User: The target is a transglutaminase-like domain-containing protein from a Deltaproteobacteria bacterium.

Target sequence: MTTPLFHVSLPDTDDAAHFAPLQIALEGLAQINEWHIRRSLRRVARGLSDTIIPPLYASGVVYREEAPGHEDWMDVPAVLRQGYADCEDLAAYRTAELRVAGFNVEPVIKWQWVPREIMIRQGYPEHHLPGRGVWLVHCCVRWPDGRIEDPSRILGMGGQFMERI

Starting minibinder: SKEPIKQDFDFDNITPEELKELEDIIFNLLTKLLKEQPVIVNIDIKLDDEEEKREVKALAEKIVNDAAAEAGKPVDLTITV

Computed backbone of the complex, before any changes:
């Protein structure tokens, strides 16, 4: 049975203060994923399982964009069962496996409010834009030296999304 | 029949130590969220076994209520089973 860990609804407003709880939730998802990965390793070491959680980039998981404004945030078991995930799921998976491996990384959310009129000028279909605008949201992994790692891009996200953040 | 990955991730054979680690992660997360602002917590539980549903619901309620007390903030909790 696959159940998303969190249901996230993005606000129809340009008030970025709404993202502070989402940043905290993304960190929480990463820590839950660390728990999954550490438990998987212990179970293998104890002979209770033959299968560890695979490295993200060798897992067969691919990037797929979900519809704006309605995102299910999935932990590692749900991502592996589904075989594809959006940027928050991928960033939390990658952060967790790196932390288990001893690297001091963090998941980060980048966001940008884009008014409806600008999206229409950019070529988005007007009937796909029901509110006053959209939040363009992207999740990555930040390394201690400031480098940004983008699991979504590595796993198949198009460069066009990258240009908007 | 199910893939091995699903069996490994359904909390089968979780040890008391592993459960405590997970509870602490969730408690710290909820405490931080509640310190930022009052939150609405919705937990969607999709389990077949009625006893397991009751046990998971009781654990979730305890963790959320403990985090609310620590944060000094109210919480609206909804658990769907």
């Amino acid at each position: 049975m696959t159940t998303p860990l969190f249901h996230v609804s993005l606000p129809d407003t340009d008030d970025a203060a709404h993202f502070a709880p989402l940043q905290i939730a993304l960190e929480g998802l990463a820590q839950i994923n660390e728990w999954h990965i550490r438990r998987s390793l212990r179970r293998v070491a104890r002979g209770l399982s033959d299968t560890i959680i695979p490295p993200l980039y060798a897992s067969g998981v691919v990037y797929r964009e979900e519809a704006p404004g309605h995102e299910d945030w999935m932990d590692v078991p749900a991502v592996l069962r589904q075989g594809y995930a959006d940027c928050e799921d991928l960033a939390a998976y990658r952060t967790a496996e790196l932390r288990v491996a001893g690297f001091n990384v963090e998941p980060v959310i980048k966001w940008q409010w884009v008014p409806r009129e600008i999206m229409i000028r950019q070529g988005y279909p007007e009937h796909h834009l029901p509110g006053r605008g959209v939040w363009l949201v992207h999740c990555c992994v930040r390394w201690p030296d400031g480098r940004i790692e983008d699991p979504s891009r590595i796993l198949g996200m198009g460069g066009q999304f990258m240009e908007r953040i | 029949s199910k893939e091995p990955i699903k069996q490994d991730f359904d909390f089968d054979n979780i040890t008391p130590e592993e459960l405590k680690e997970l509870e602490d992660i969730i408690f710290n997360l909820l405490t931080k969220l509640l310190k930022e602002q009052p939150v609405i917590v919705n937990i969607d539980i999709k389990l077949d076994d009625e006893e397991e549903k009751r046990e998971v619901k009781a654990l979730a309620e305890k963790i959320v209520n403990d985090a609310a007390a620590e944060a000094g903030k109210p919480v609206d909790l909804t658990i769907t089973v």

The structures and binding effects here are model predictions, so experiments might show something different.

Binder loop residue D12 has no steady target contact. True or false: D12N is predicted to cost some binding.

Reply: False; it gains predicted binding. The pose shifts, N12 makes backbone hydrogen bonds with target R39 and R43, and binder I14 settles against R39, which may anchor the loop. This variant becomes the reference, the best design so far and the base for further mutations.

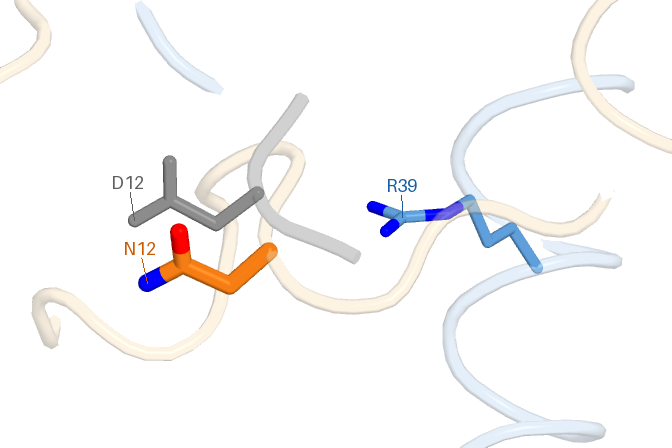
D12N beside target R39, with the old side chain gray, the new one orange and target residues blue. Here and below, any dashes link polar atoms that lie close in one sampled model; the text goes by what most predictions agree on, which may be fewer bonds.

User: I25, in the binder's first helix, rests on target Q31. Does I25D weaken or strengthen the modelled grip?

Reply: It weakens it greatly, and no reliable pose emerges. The likely cause is a charge placed where a nonpolar side chain meets the target helix.

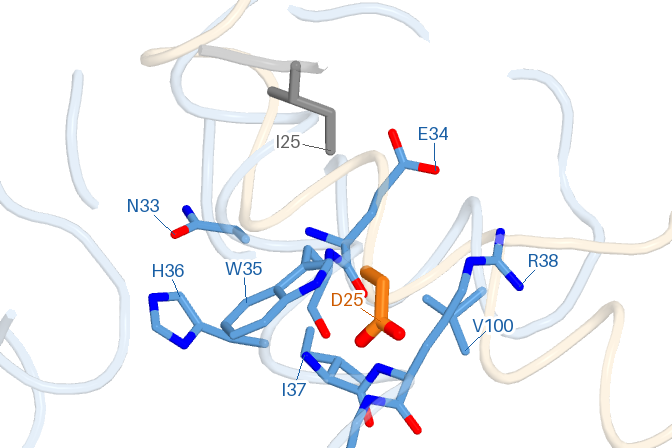
I25D laid onto the earlier pose, near target E34, W35 and R38.

User: Binder loop residue T15 grazes target R46. True or false: T15D would outperform the reference in predicted binding.

Reply: False, the two roughly tie, so T15 stays. D15 forms a salt bridge with R46, but the pose shifts and neighboring binder residues lose contacts with target R39 and R43, perhaps cancelling the gain.

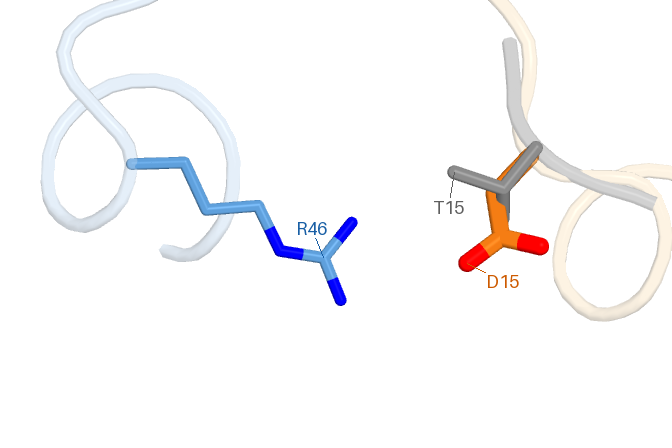
T15D with target R46.

User: Binder F9 touches target P77, binder E18 meets target W35, R39 and R42, and binder L33 lies against target P21, I24 and A25. Does the F9S, E18H, L33M variant hold on more tightly?

Reply: Seemingly not; its predicted grip loosens sharply, leaving its placement uncertain. Losing the F9 ring and E18's salt bridges could both matter, but this round cannot separate the mutations.

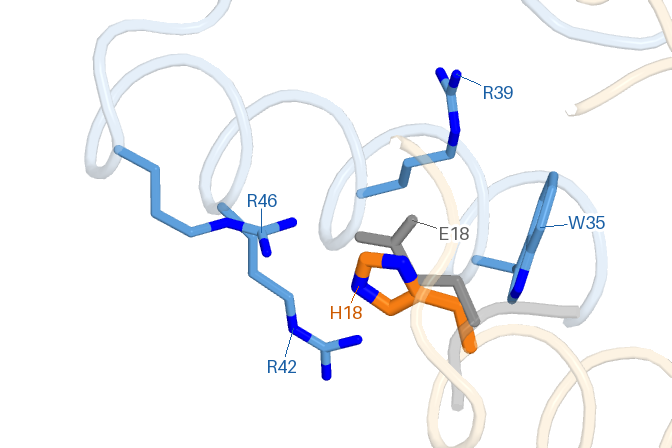
E18H with target W35, R39, R42 and R46.

User: F9 meets target P77 from the binder's first strand. True or false: F9K alone would cost some predicted binding.

Reply: True, modelled binding is lost. The binder sits differently, and K9 finds no lasting partner, suggesting that this position needs nonpolar packing.

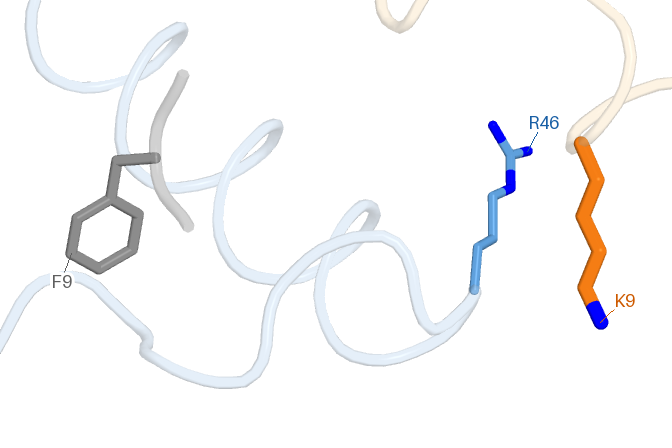
F9K near target R46, with the old binder laid onto the new pose.

User: Q7, on the same strand, makes no consistent target contact. Does Q7I weaken or strengthen the computed grip?

Reply: It strengthens it, and Q7I joins the reference. I7 also lacks a steady contact, while the pose shifts and binder N13 gains a backbone hydrogen bond to target R39 as nearby contacts disappear. These changes do not clearly explain the gain; isoleucine's preference for strands may contribute.

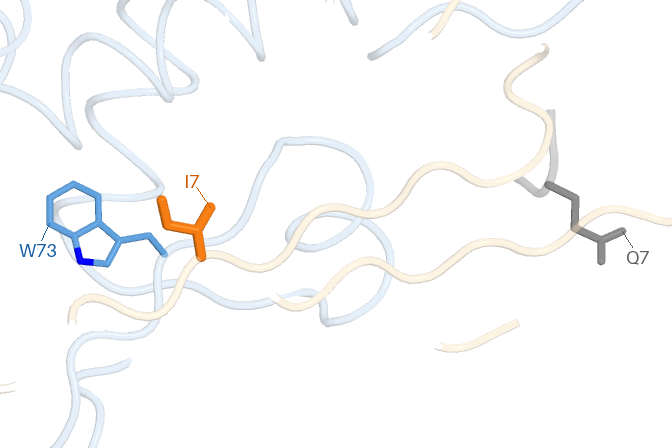
Q7I near target W73, with the old binder laid onto the new pose.

User: Binder E18 and E21 form salt bridges with target R39 and R42, respectively. E18 also touches target W35, and binder L33 meets target P21 and I24. True or false: E18L, E21I and L33S together would beat the reference in predicted binding.

Reply: False, they would fall far short, with no dependable pose. Removing both acids and a hydrophobic contact plausibly hurts, though no single mutation can be blamed.

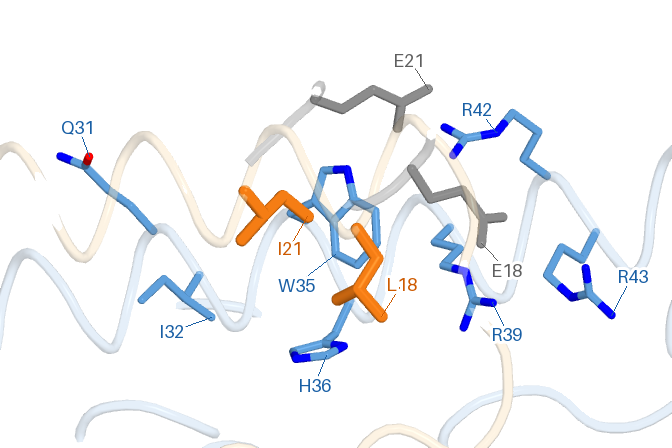
E18L and E21I laid onto the earlier pose, near target W35, R39 and R42.

User: L29, in the binder's first helix, nestles against target I24 and G28. Does the L29Y variant hold on more tightly?

Reply: Seemingly not; its predicted grip is much looser. Y29 keeps G28 but loses I24. The larger, rigid ring probably fits poorly where the helices approach closely.

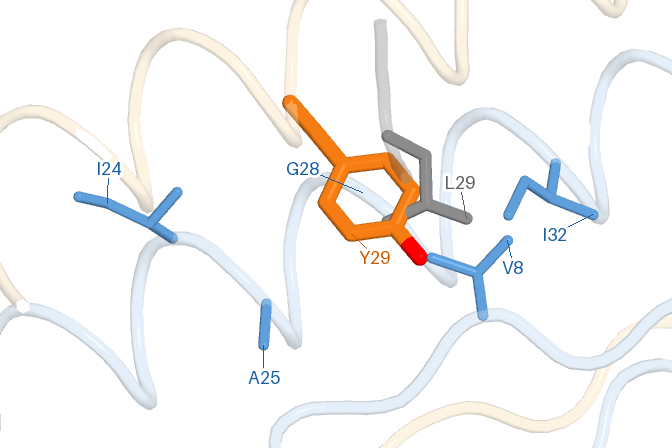
L29Y with target I24, A25, G28 and I32.

User: On the binder's first strand, I5 touches target A25, I7 has no steady partner, and F9 brushes target D75. True or false: I5L, I7V and F9Y together would cost predicted binding.

Reply: True, computed binding drops. L5 meets target F6, L29 and W73, V7 meets target I32, and Y9 meets target P4. These added contacts do not explain the loss.

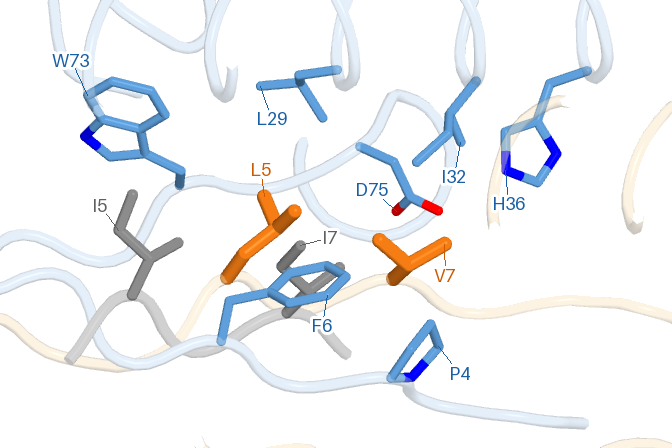
I5L and I7V near target F6, L29, I32 and W73, with the old binder laid onto the new pose.

User: Binder D8 skims target D75, binder E18 engages target W35 and R39, and binder I25 touches target Q31. Do D8E, E18Y and I25V weaken or strengthen the modelled grip?

Reply: They weaken it greatly. Y18 keeps W35 and R39 without the salt bridge, and V25 touches target Q31 and I32. Binder E8 and K6 now pair with the backbone of target L5 and H7, and K6 leaves target W73. The displaced strand or missing salt bridge may be responsible.

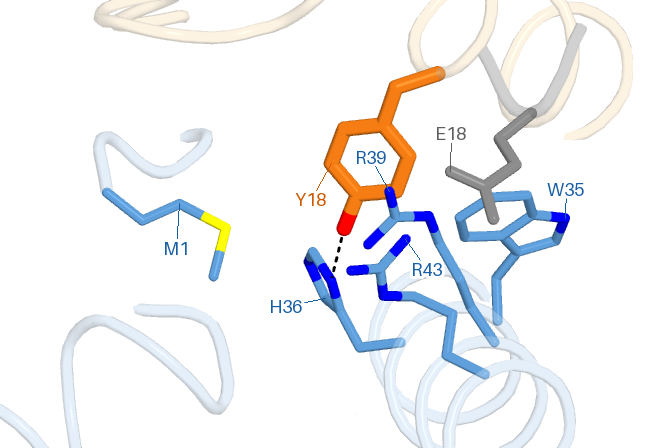
E18Y with target W35, H36 and R39.

User: A60, in the binder's second helix, has no regular target contact. True or false: A60L would outperform the reference in predicted binding.

Reply: True, it would, and A60L is carried forward. L60 has no steady target partner either; the pose shifts and binder I5 leaves target A25. The contacts offer no explanation, though better packing within the binder is possible.

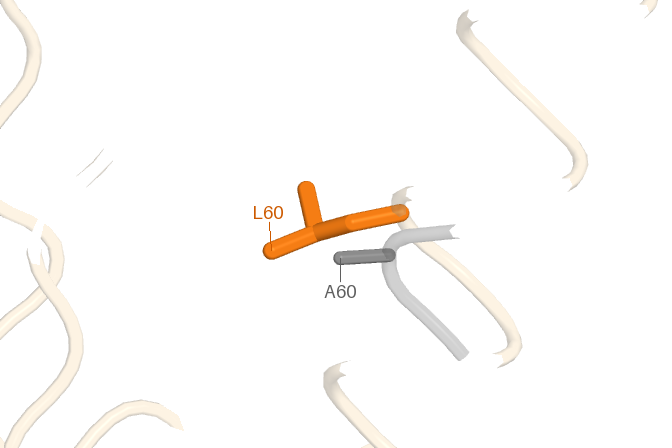
A60L, with no target residue close enough to draw.

User: Binder loop residue E3 lies against target G69. Does the E3W variant hold on more tightly?

Reply: Seemingly not; its computed grip loosens markedly. W3 reaches target V8 and L22, the pose shifts, and binder E21 loses its hydrogen bond to target W35. The bulky ring may pull the binder out of a better alignment.

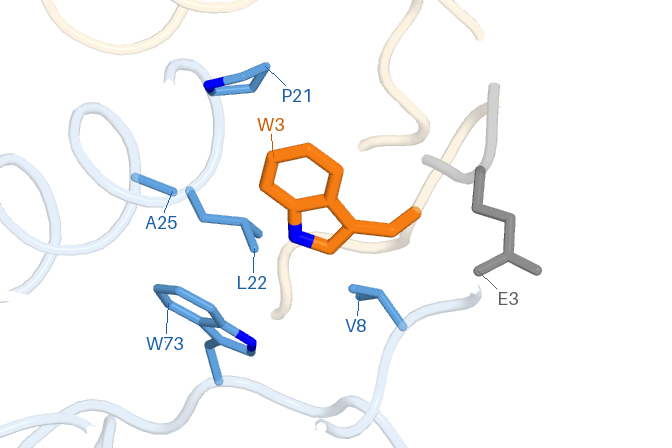
E3W near target V8 and L22, with the old binder laid onto the new pose.

User: Binder F9 now sits among target L29, I32, M74 and D75. True or false: F9E would cost predicted binding.

Reply: True, the predicted loss is large. In a shifted pose, E9 touches target W35 and H36 and forms a salt bridge with target R39, while binder E18 and E21 lose contacts with W35. As with lysine, a charge seems a poor substitute for the nonpolar ring.

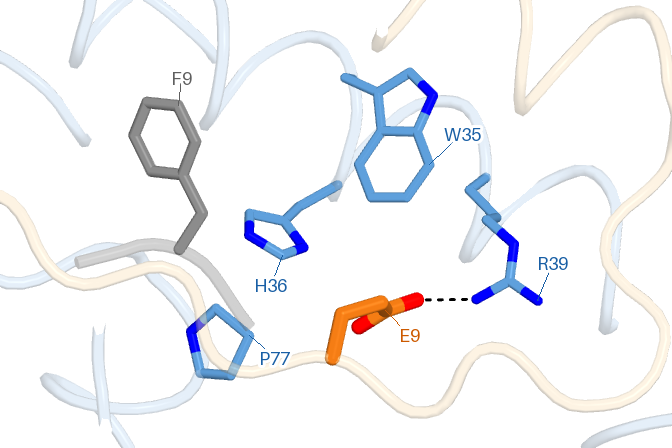
F9E near target W35, H36 and R39, with the old binder laid onto the new pose.

User: Binder K6 pairs with the backbone of target E71 and W73. Binder D8 also pairs with W73, close to the like charge of target D72, and binder K32 touches target I24. Do K6N, D8H and K32Y weaken or strengthen the modelled grip?

Reply: They strengthen it, and all three enter the reference. N6 preserves the pairing. H8 hydrogen bonds to D72, touches target M74 and extends the backbone pairing to target D75. Y32 covers target P21 as well as I24. Relieved repulsion and broader packing may both help, but neither is tested alone.

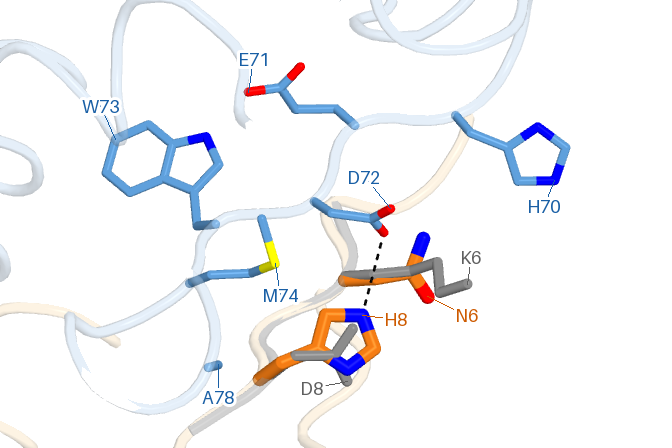
D8H and K6N with target E71, D72, W73 and M74.

User: Binder E21 hydrogen bonds to target W35 and forms a salt bridge with target R42. True or false: E21F would outperform the reference in predicted binding.

Reply: False, the two are about level, so E21 stays. F21 leans on W35, and that packing may offset the lost polar bonds.

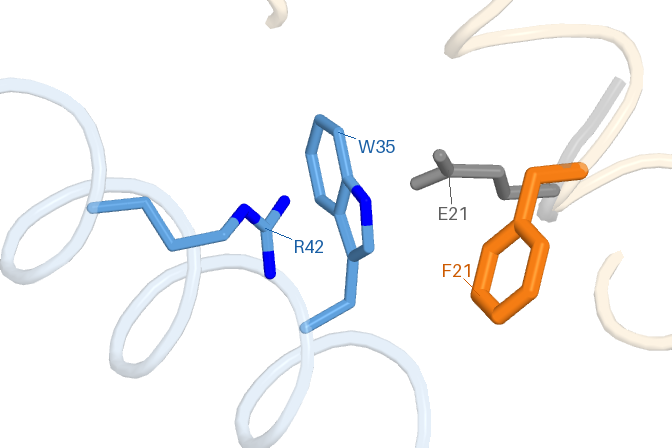
E21F with target W35 and R42.

User: Which design is best overall, and what does this target want?

Reply: The best carries K6N, Q7I, D8H, D12N, K32Y and A60L, and is predicted to bind far better than the start, with a confidently modelled interface.

Final sequence: SKEPINIHFDFNNITPEELKELEDIIFNLLTYLLKEQPVIVNIDIKLDDEEEKREVKALLEKIVNDAAAEAGKPVDLTITV

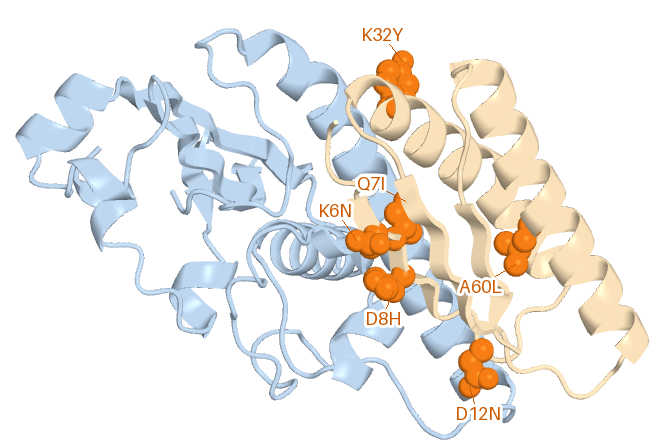
The final complex, with the target pale blue, the binder pale orange and side chains that differ from the start as orange spheres.

The predictions favor a binder strand paired with target E71 to D75, with uncharged residues at binder positions 6 and 8 beside target D72. Binder I5 and I7 supply nonpolar packing against target W73, and F9 against target I32.

Along the binder's first helix, they favor aliphatic L22, I25, L29 and L33 facing the target, with Y32 over target P21 and I24. An acid at binder position 18 appears to suit target R39, although it is only replaced alongside other mutations. Binder position 21 accepts glutamate or phenylalanine beside target W35. Binder N12 and L60 also help predicted binding, despite lacking steady contacts in the final complex.

The predictions argue against a charge at binder position 9, an acid at 25, and bulky aromatic rings at 3 or 29.